Designing a Minibinder for a Pseudomonas aeruginosa SAVED Domain-Containing Protein

The binder covers an exposed strand and a neighboring helix on the target, a SAVED domain-containing protein from Pseudomonas aeruginosa. The structures and outcomes described here are all model predictions, untested by experiment.

Target sequence: MALSTFPPRPTPAHMREASTENTLSLVDRFEGRHLREGVTWGELKAPVVDFLKARLSEEPVMRLFLETHSSVAFLAGSALRFKDGADVEIVQRGDRNPGIVWNSNDGCDGLPPVITSETVGIGKDIALAVGLTRDPTKMVMDYVAKCLPEVGAIVHVAPADGFSQRAIAGGQHAASVAAAISEAVRAIRQPGATVHIFLVAPNAFSFMLGQQAEAMGKCIPYEFDFSGQIDGSYQATFNI

Starting binder sequence: GVEAFYDEERDEVYFSLEGVDFIVRRRGGLLVLSFDGYKIFVPYVSSPSARNLYDIFLENLPEVLRYARDLLEELRRR

The two are predicted to dock like this:
């Protein structure tokens, strides 16, 4: 099963989906990394959710190829919940490898993340800054201070062994880190609060954090806008 | 090593590190260390012999101190 917002890389024949009905491409909605004029993030939600829910109803055990923005990977996870019977393994692509299959039971464990929070205002909302491959802290803090007065706390997530492409060992490690983040958010979340999510992480991880979205409450993932103004560096995508 | 006080009524542990006073609370599988608007979320283990939060705090003390020191060092760089 494949979901794309970027042109997908070639997949080995033994790993490919057999049918075009198991593929959703939204690449035509983008010009490079940016939405084409007139296209909104919000209008992409229903096609993605409907596609995934239809596949789940046919077969709850699936292998998913994600060549997407991180917010779309998060959305995909939120649509394929464990409690709905979803048993999903993610093909995590690297720069020089055809992909490694991540699933929550693959035995690839690692150290728990460093999770902290700081109070930044009186609002009840939470900004969740997840840095695994690179550190988003400065950019997120600046954006929140300028653009999100409703945020009262920022939750910072960093890998135990430093930021890198290898900060997460595999699927079991990713699932445990996602669960730890969800638990930390729940420990401080107030009723009715929105969790504003900023991800610098592998897509397989973003998917697994998306599977925790219901436990974290109302979530909005953000995309970095490389073409925006200095004070418009992030863009809200969709409500989950 | 570290001077700590357990408030049994509130189920809280108080300790000081490098001149900073922390309050420790239990939330699910986490010890939550708090000072001055900051929180640190420390996963913990507990033995069958742990009777209360203070026992758990002592069993996890090396990790608690490491996380606390790391945050204090990070804040000094700001």
């Amino acid at each position: 099963m494949a979901l794309s917002t970027f042109p997908p890389r070639p997949t080995p024949a033994h790993m490919r989906e057999a049918s075009t009905e198991n593929t959703l491409s939204l690449v035509d909605r983008f010009e490079g990394r940016h939405l084409r004029e007139g296209v909104t993030w919000g209008e992409l939600k229903a096609p993605v959710v409907d596609f995934l829910k239809a596949r789940l109803s046919e077969e709850p055990v699936m292998r998913l190829f994600l060549e997407t923005h991180s917010s779309v990977a998060f959305l995909a996870g939120s649509a394929l919940r464990f409690k709905d019977g979803a048993d999903v393994e993610i093909v995590q692509r690297g720069d020089r490898n055809p992909g490694i299959v991540w699933n929550s039971n693959d035995g690839c464990d690692g150290l728990p993340p460093v999770i902290t929070s700081e109070t930044v205002g009186i609002g009840k909302d939470i900004a969740l800054a997840v840095g695994l491959t690179r550190d988003p802290t400065k950019m997120v803090m600046d954006y929140v201070a300028k653009c999100l007065p409703e945020v009262g706390a920022i939750v910072h997530v960093a890998p135990a062994d430093g930021f890198s492409q290898r900060a997460i060992a595999g699927g079991q490690h990713a699932a445990s880190v996602a669960a730890a983040i969800s638990e930390a958010v729940r420990a401080i979340r107030q009723p009715g609060a929105t969790v504003h999510i900023f991800l610098v992480a592998p897509n397989a991880f973003s998917f697994m954090l998306g599977q925790q979205a219901e436990a974290m409450g109302k979530c909005i993932p953000y995309e970095f806008d490389f073409s925006g103004q200095i004070d418009g560096s992030y863009q809200a995508t969709f409500n989950i | 090593g570290v001077e700590a006080f357990y408030d049994e009524e509130r189920d809280e542990v108080y300790f000081s590190l490098e001149g900073v006073d922390f309050i420790v609370r239990r939330r699910g599988g986490l010890l939550v260390l708090s000072f001055d608007g900051y929180k640190i979320f420390v996963p913990y283990v507990s033995s069958p012999s742990a009777r209360n939060l203070y026992d758990i705090f002592l069993e996890n003390l090396p990790e608690v101190l490491r996380y606390a020191r790391d945050l204090l060092e990070e804040l000094r760089r700001r």

The target strand runs from Val114 to Thr119, and the helix presents Glu183, Ala184, Ala187 and Ile188. The fifth strand of the 78-residue binder pairs with the target strand through backbone hydrogen bonds. Each round mutates the template, the best design so far, and is compared with it.

Round 1. Per the model, Arg27Lys with Tyr67Trp probably lowers affinity sharply. In the template, binder Arg27, on the third strand, rests against target Ala187, and Tyr67, in the binder's helix, meets target Val114. The variant cannot be placed reliably on the target. Lysine shortens one side chain and tryptophan enlarges the other, but their effects cannot be separated.

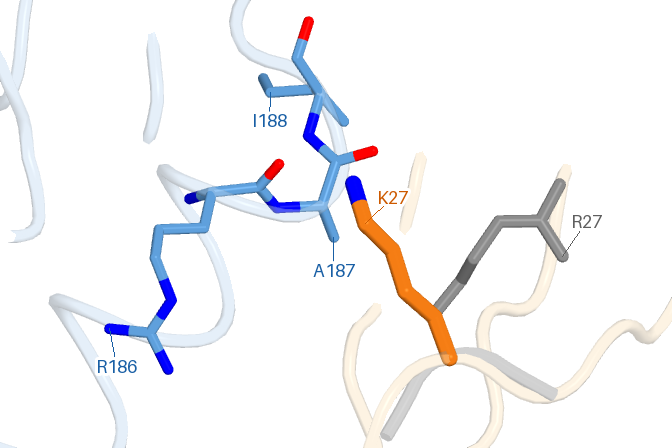
Arg27Lys overlaid on the template pose near target Arg186, Ala187 and Ile188, with the old side chain gray, the new one orange and target residues blue. These views use one predicted model apiece and draw its polar contacts as dashes; some don't hold up in repeat predictions, and the text doesn't count them.

Round 2. The predicted effect of Phe41Leu with Leu71Val is a large loss of target engagement. Binder Phe41, on the fifth strand, hydrogen-bonds through its backbone to target Ile115 and lies against Ile115, Thr116, Ser117, Ala184 and Ile188, bridging strand and helix. Leu71, in the binder's helix, makes no lasting target contact. Both mutations remove hydrophobic bulk, and no dependable binding mode remains.

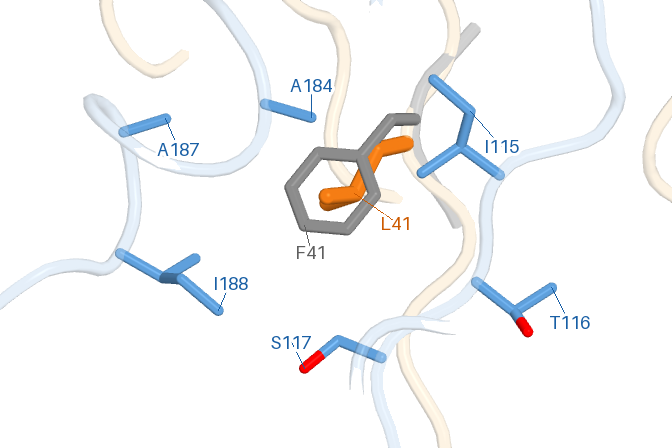
Phe41Leu beside target Ile115, Thr116, Ser117, Ala184, Ala187 and Ile188.

Round 3. The Tyr38Asn variant is expected to bind far worse. Binder Tyr38, on the pairing strand, lies against target Glu118, whereas the variant has no well-defined position. Asparagine offers less surface and is a poorer strand former, and either property could explain the loss.

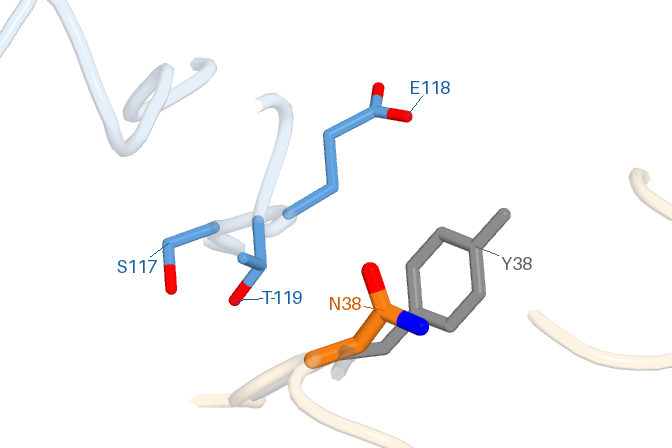
Tyr38Asn overlaid on the template pose near target Ser117, Glu118 and Thr119.

Round 4. Lys39His with Phe41Lys appears, in the model, to impair binding severely. Binder Lys39 pairs its backbone with target Ser117 and touches Ile188; the variant's placement is uncertain. A charge in the largely nonpolar site of Phe41 is plausibly costly, although the histidine may contribute.

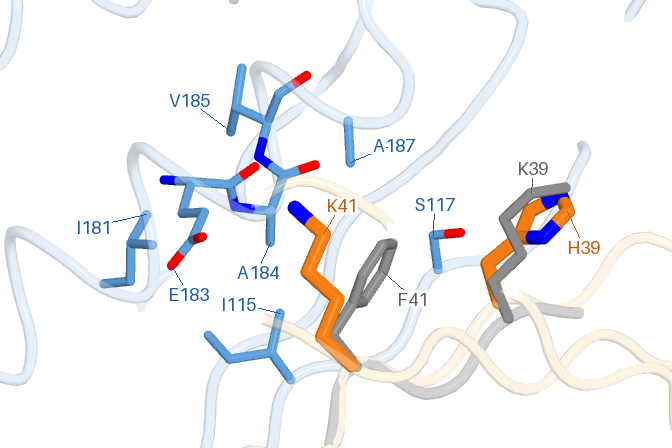
Phe41Lys and Lys39His overlaid on the template pose near target Ile115, Ser117, Ala184 and Ala187.

Round 5. Per the model, Phe41Leu alone probably lowers affinity greatly. The complex again becomes ill defined, so this mutation suffices to explain round 2. Hydrophobicity is evidently not enough: leucine presumably cannot span the target's strand and helix as the flat ring does.

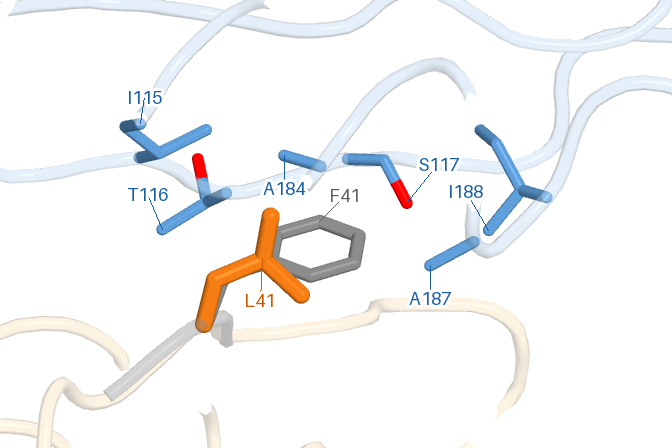
Phe41Leu overlaid on the template pose near target Ile115, Ser117, Ala184 and Ile188.

Round 6. The computed effect of Gly37Lys is improved target engagement. Binder Gly37, in the loop before the pairing strand, offers only backbone hydrogen bonds to target Thr119. Lysine keeps the backbone-to-backbone bond, lies along target Glu118 and forms a salt bridge with it. This charge pairing likely outweighs the loss of the contact between binder Tyr67 and target Val114. The variant becomes the template.

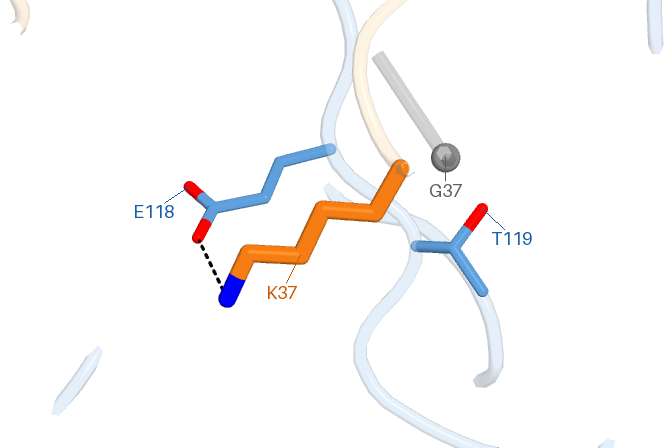
Gly37Lys beside target Glu118 and Thr119.

Round 7. The Lys39His variant is predicted to bind worse. Both residues make the same backbone hydrogen bond to target Ser117, so the contacts do not explain the decline.

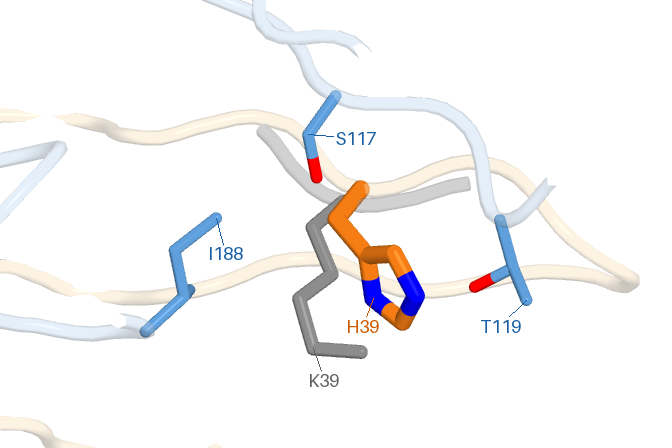
Lys39His beside target Ser117, Thr119 and Ile188.

Round 8. Gly29Ser with Lys39His appears to impair modelled binding. Binder Gly29, in a loop, hydrogen-bonds through its backbone to target Glu183. Serine also bonds to Glu183, and His39 keeps the pairing with Ser117. Since histidine alone is unfavorable, serine need not be harmful, but it provides no rescue.

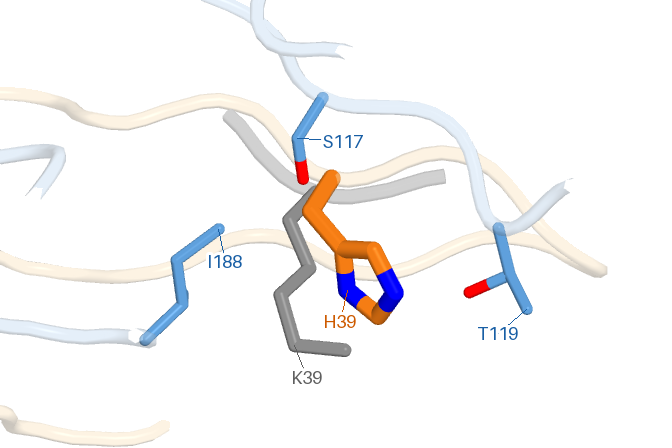
Lys39His with target Ser117, Thr119 and Ile188.

Round 9. Per the model, Lys37Phe with Pro43Lys probably weakens binding sharply. Phenylalanine cannot form the salt bridge that binder Lys37 makes with target Glu118. Pro43, on the pairing strand, only grazes target Pro112. The variant finds no reliable placement, and either mutation could be responsible.

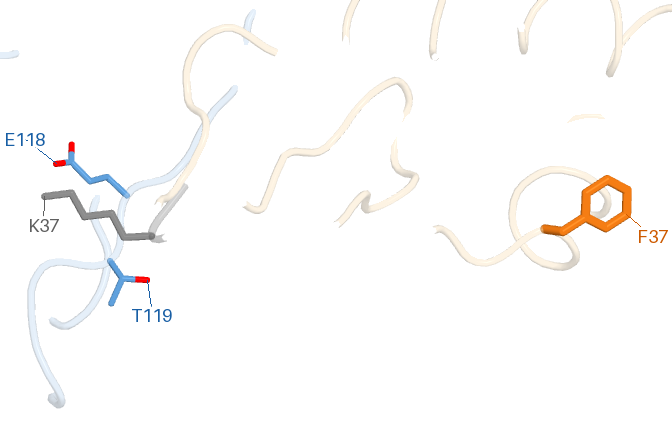
Lys37Phe overlaid on the template pose near target Glu118 and Thr119.

Round 10. With Leu30Arg and Lys37Leu, predicted target engagement falls far below that of the template. Binder Leu30, on the fourth strand, sits against target Glu183 and Ala184. Arginine might have paired with the glutamate, but no credible complex emerges. The variant gives up both a compact nonpolar side chain and the charge facing Glu118, so the cause remains ambiguous.

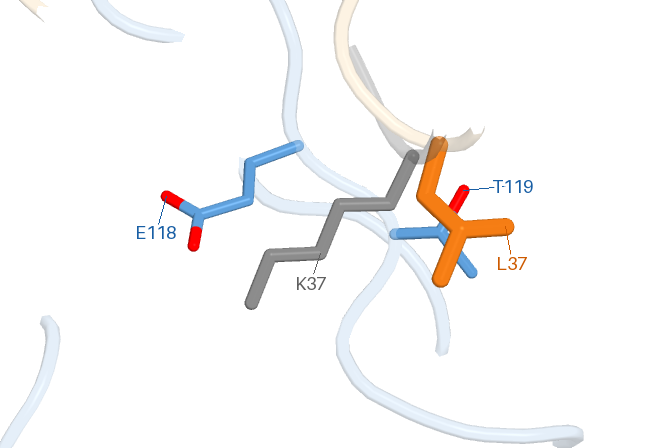
Lys37Leu overlaid on the template pose near target Glu118 and Thr119.

Round 11. The variant carrying Tyr38Asn and Phe41Tyr is expected to bind far worse, and its orientation is unresolved. In this template, binder Phe41 also reaches target Ala187, and an added hydroxyl might fit poorly there. However, Tyr38Asn is very damaging alone in round 3, so tyrosine at position 41 cannot be judged.

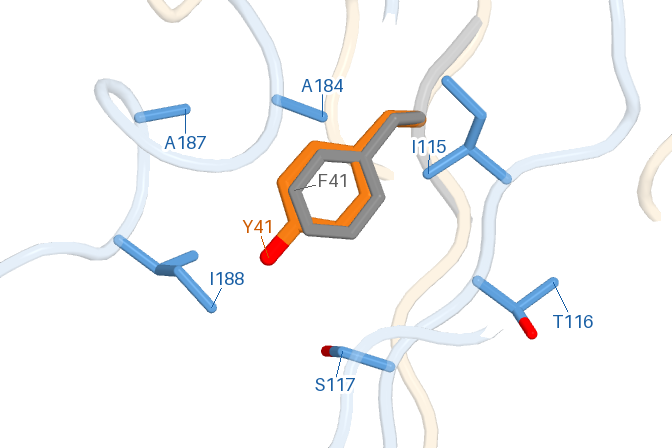
Phe41Tyr overlaid on the template pose near target Ile115, Ser117, Ala184, Ala187 and Ile188.

Round 12. Tyr44Ala with Glu74Arg appears to improve computed binding. Binder position 44, in the loop after the pairing strand, has no persistent target contact before or after. In the binder's helix, Glu74 likewise has none, while Arg74 just brushes target Val114. So light a contact hardly explains the gain, and neither mutation can be credited alone. Both join Lys37 in the new template.

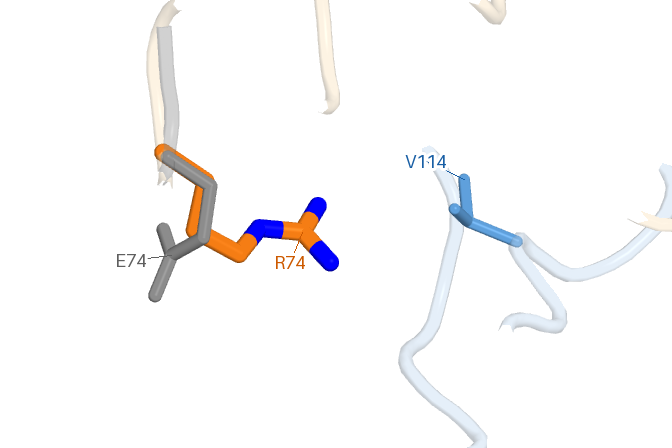
Glu74Arg beside target Val114.

Round 13. Per the model, Lys39His with Leu71Tyr probably leaves affinity about the same. Binder His39 keeps the backbone bond to target Ser117 and gains a hydrogen bond to Thr119, but loses the contact Lys39 makes with Ile188 in this template. Tyr71 rests on target Thr116, which Leu71 only skims. Meanwhile, binder Lys37 no longer lies against Thr119, nor Phe41 against Ala187. Gains and losses may cancel, and the template stays.

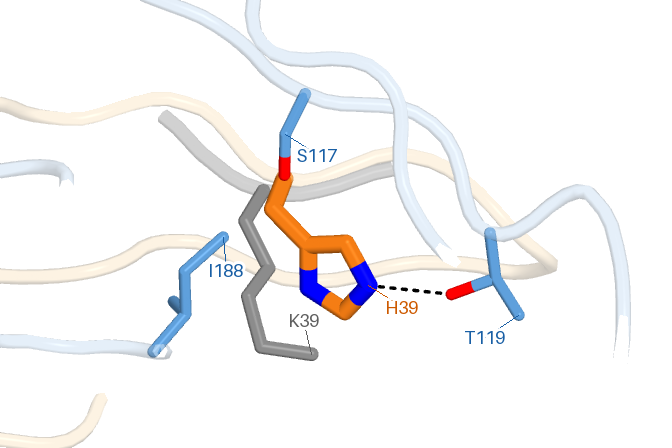
Lys39His near target Ser117, Thr119 and Ile188.

Round 14. The predicted effect of Pro43Val is greatly reduced target engagement. The variant cannot be positioned with confidence, which the faint contact of binder Pro43 with target Pro112 does not explain. Proline restricts the backbone and may hold this end of the strand in a shape suited to pairing.

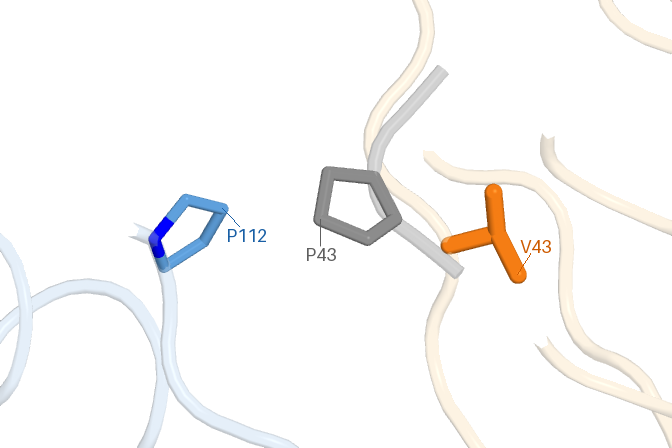
Pro43Val overlaid on the template pose near target Pro112.

Round 15. The variant with Ile23Val and Lys39His is expected to bind worse. Binder position 23, on the third strand, has no steady target contact as either residue. His39 retains the bond to target Ser117 but loses Ile188, and binder Phe41 loses Ala187. Reduced contact with the target helix may contribute, although the same losses are tolerated in round 13.

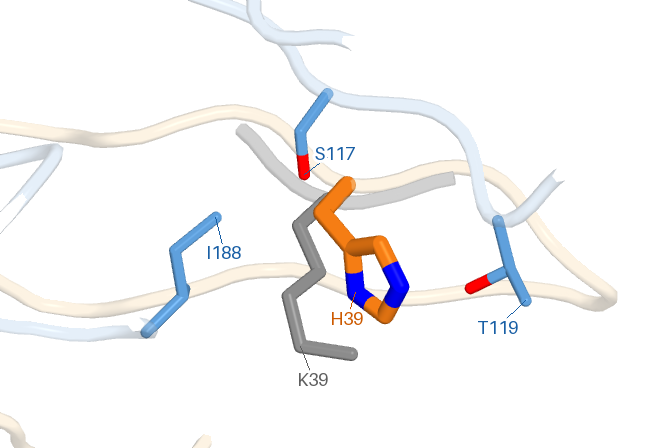
Lys39His alongside target Ser117, Thr119 and Ile188.

Round 16. Gly29Arg appears to have little effect on modelled binding. The binder keeps its backbone hydrogen bond to target Glu183 and adds a salt bridge to it. Solvation and the cost of ordering a flexible side chain may offset this attraction. The mutation is not carried forward.

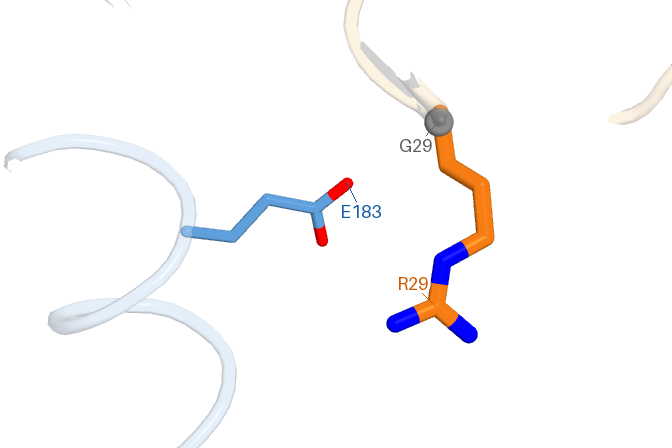
Gly29Arg beside target Glu183.

Round 17. Per the model, Pro43Phe probably lowers affinity sharply. The light touch on target Pro112 gives way to an ill-defined complex. Valine and phenylalanine differ in size yet fare alike, which suggests that proline's backbone geometry is what matters.

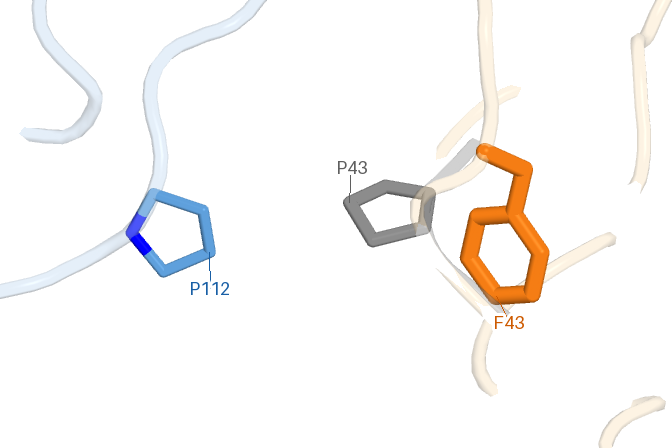
Pro43Phe overlaid on the template pose near target Pro112.

The best design is that of round 12, carrying Gly37Lys, Tyr44Ala and Glu74Arg. Its interface is modelled with confidence, and it is predicted to bind far better than the starting design.

Final binder sequence: GVEAFYDEERDEVYFSLEGVDFIVRRRGGLLVLSFDKYKIFVPAVSSPSARNLYDIFLENLPEVLRYARDLLERLRRR

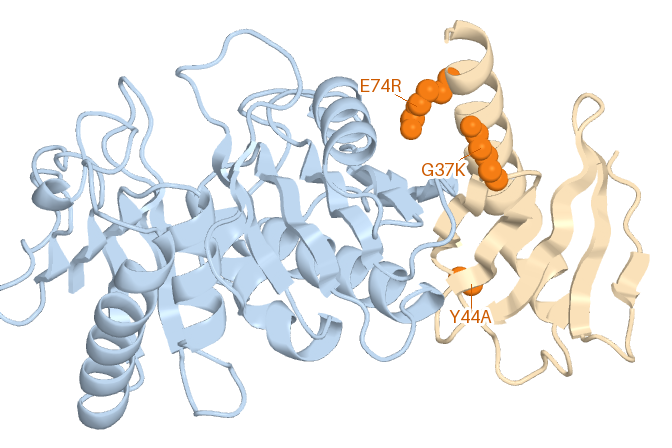
The final complex, with the target pale blue, the binder pale orange and side chains that differ from the start shown as orange spheres.

For this target, the predictions favor a strand whose positions 37, 39 and 41 pair with target Thr119, Ser117 and Ile115, with Ile40 against Thr116. They favor phenylalanine at binder position 41 to bridge the target's strand and helix, tyrosine at 38 against Glu118, and proline at 43. Lysine is preferred at 39, and a positive charge at 37 complements Glu118, which binder Arg78 also engages. Binder Arg27 and Leu30 cover the target helix and are reasonably kept, though neither is changed alone, and Ala44 and Arg74 are favored as a pair.

The predictions disfavor leucine at 41, asparagine at 38 and replacement of Pro43, while histidine at 39 is at best part of a neutral pair. A salt bridge is not automatically useful: one added to target Glu118 accompanies a predicted gain, whereas one added to Glu183 changes little.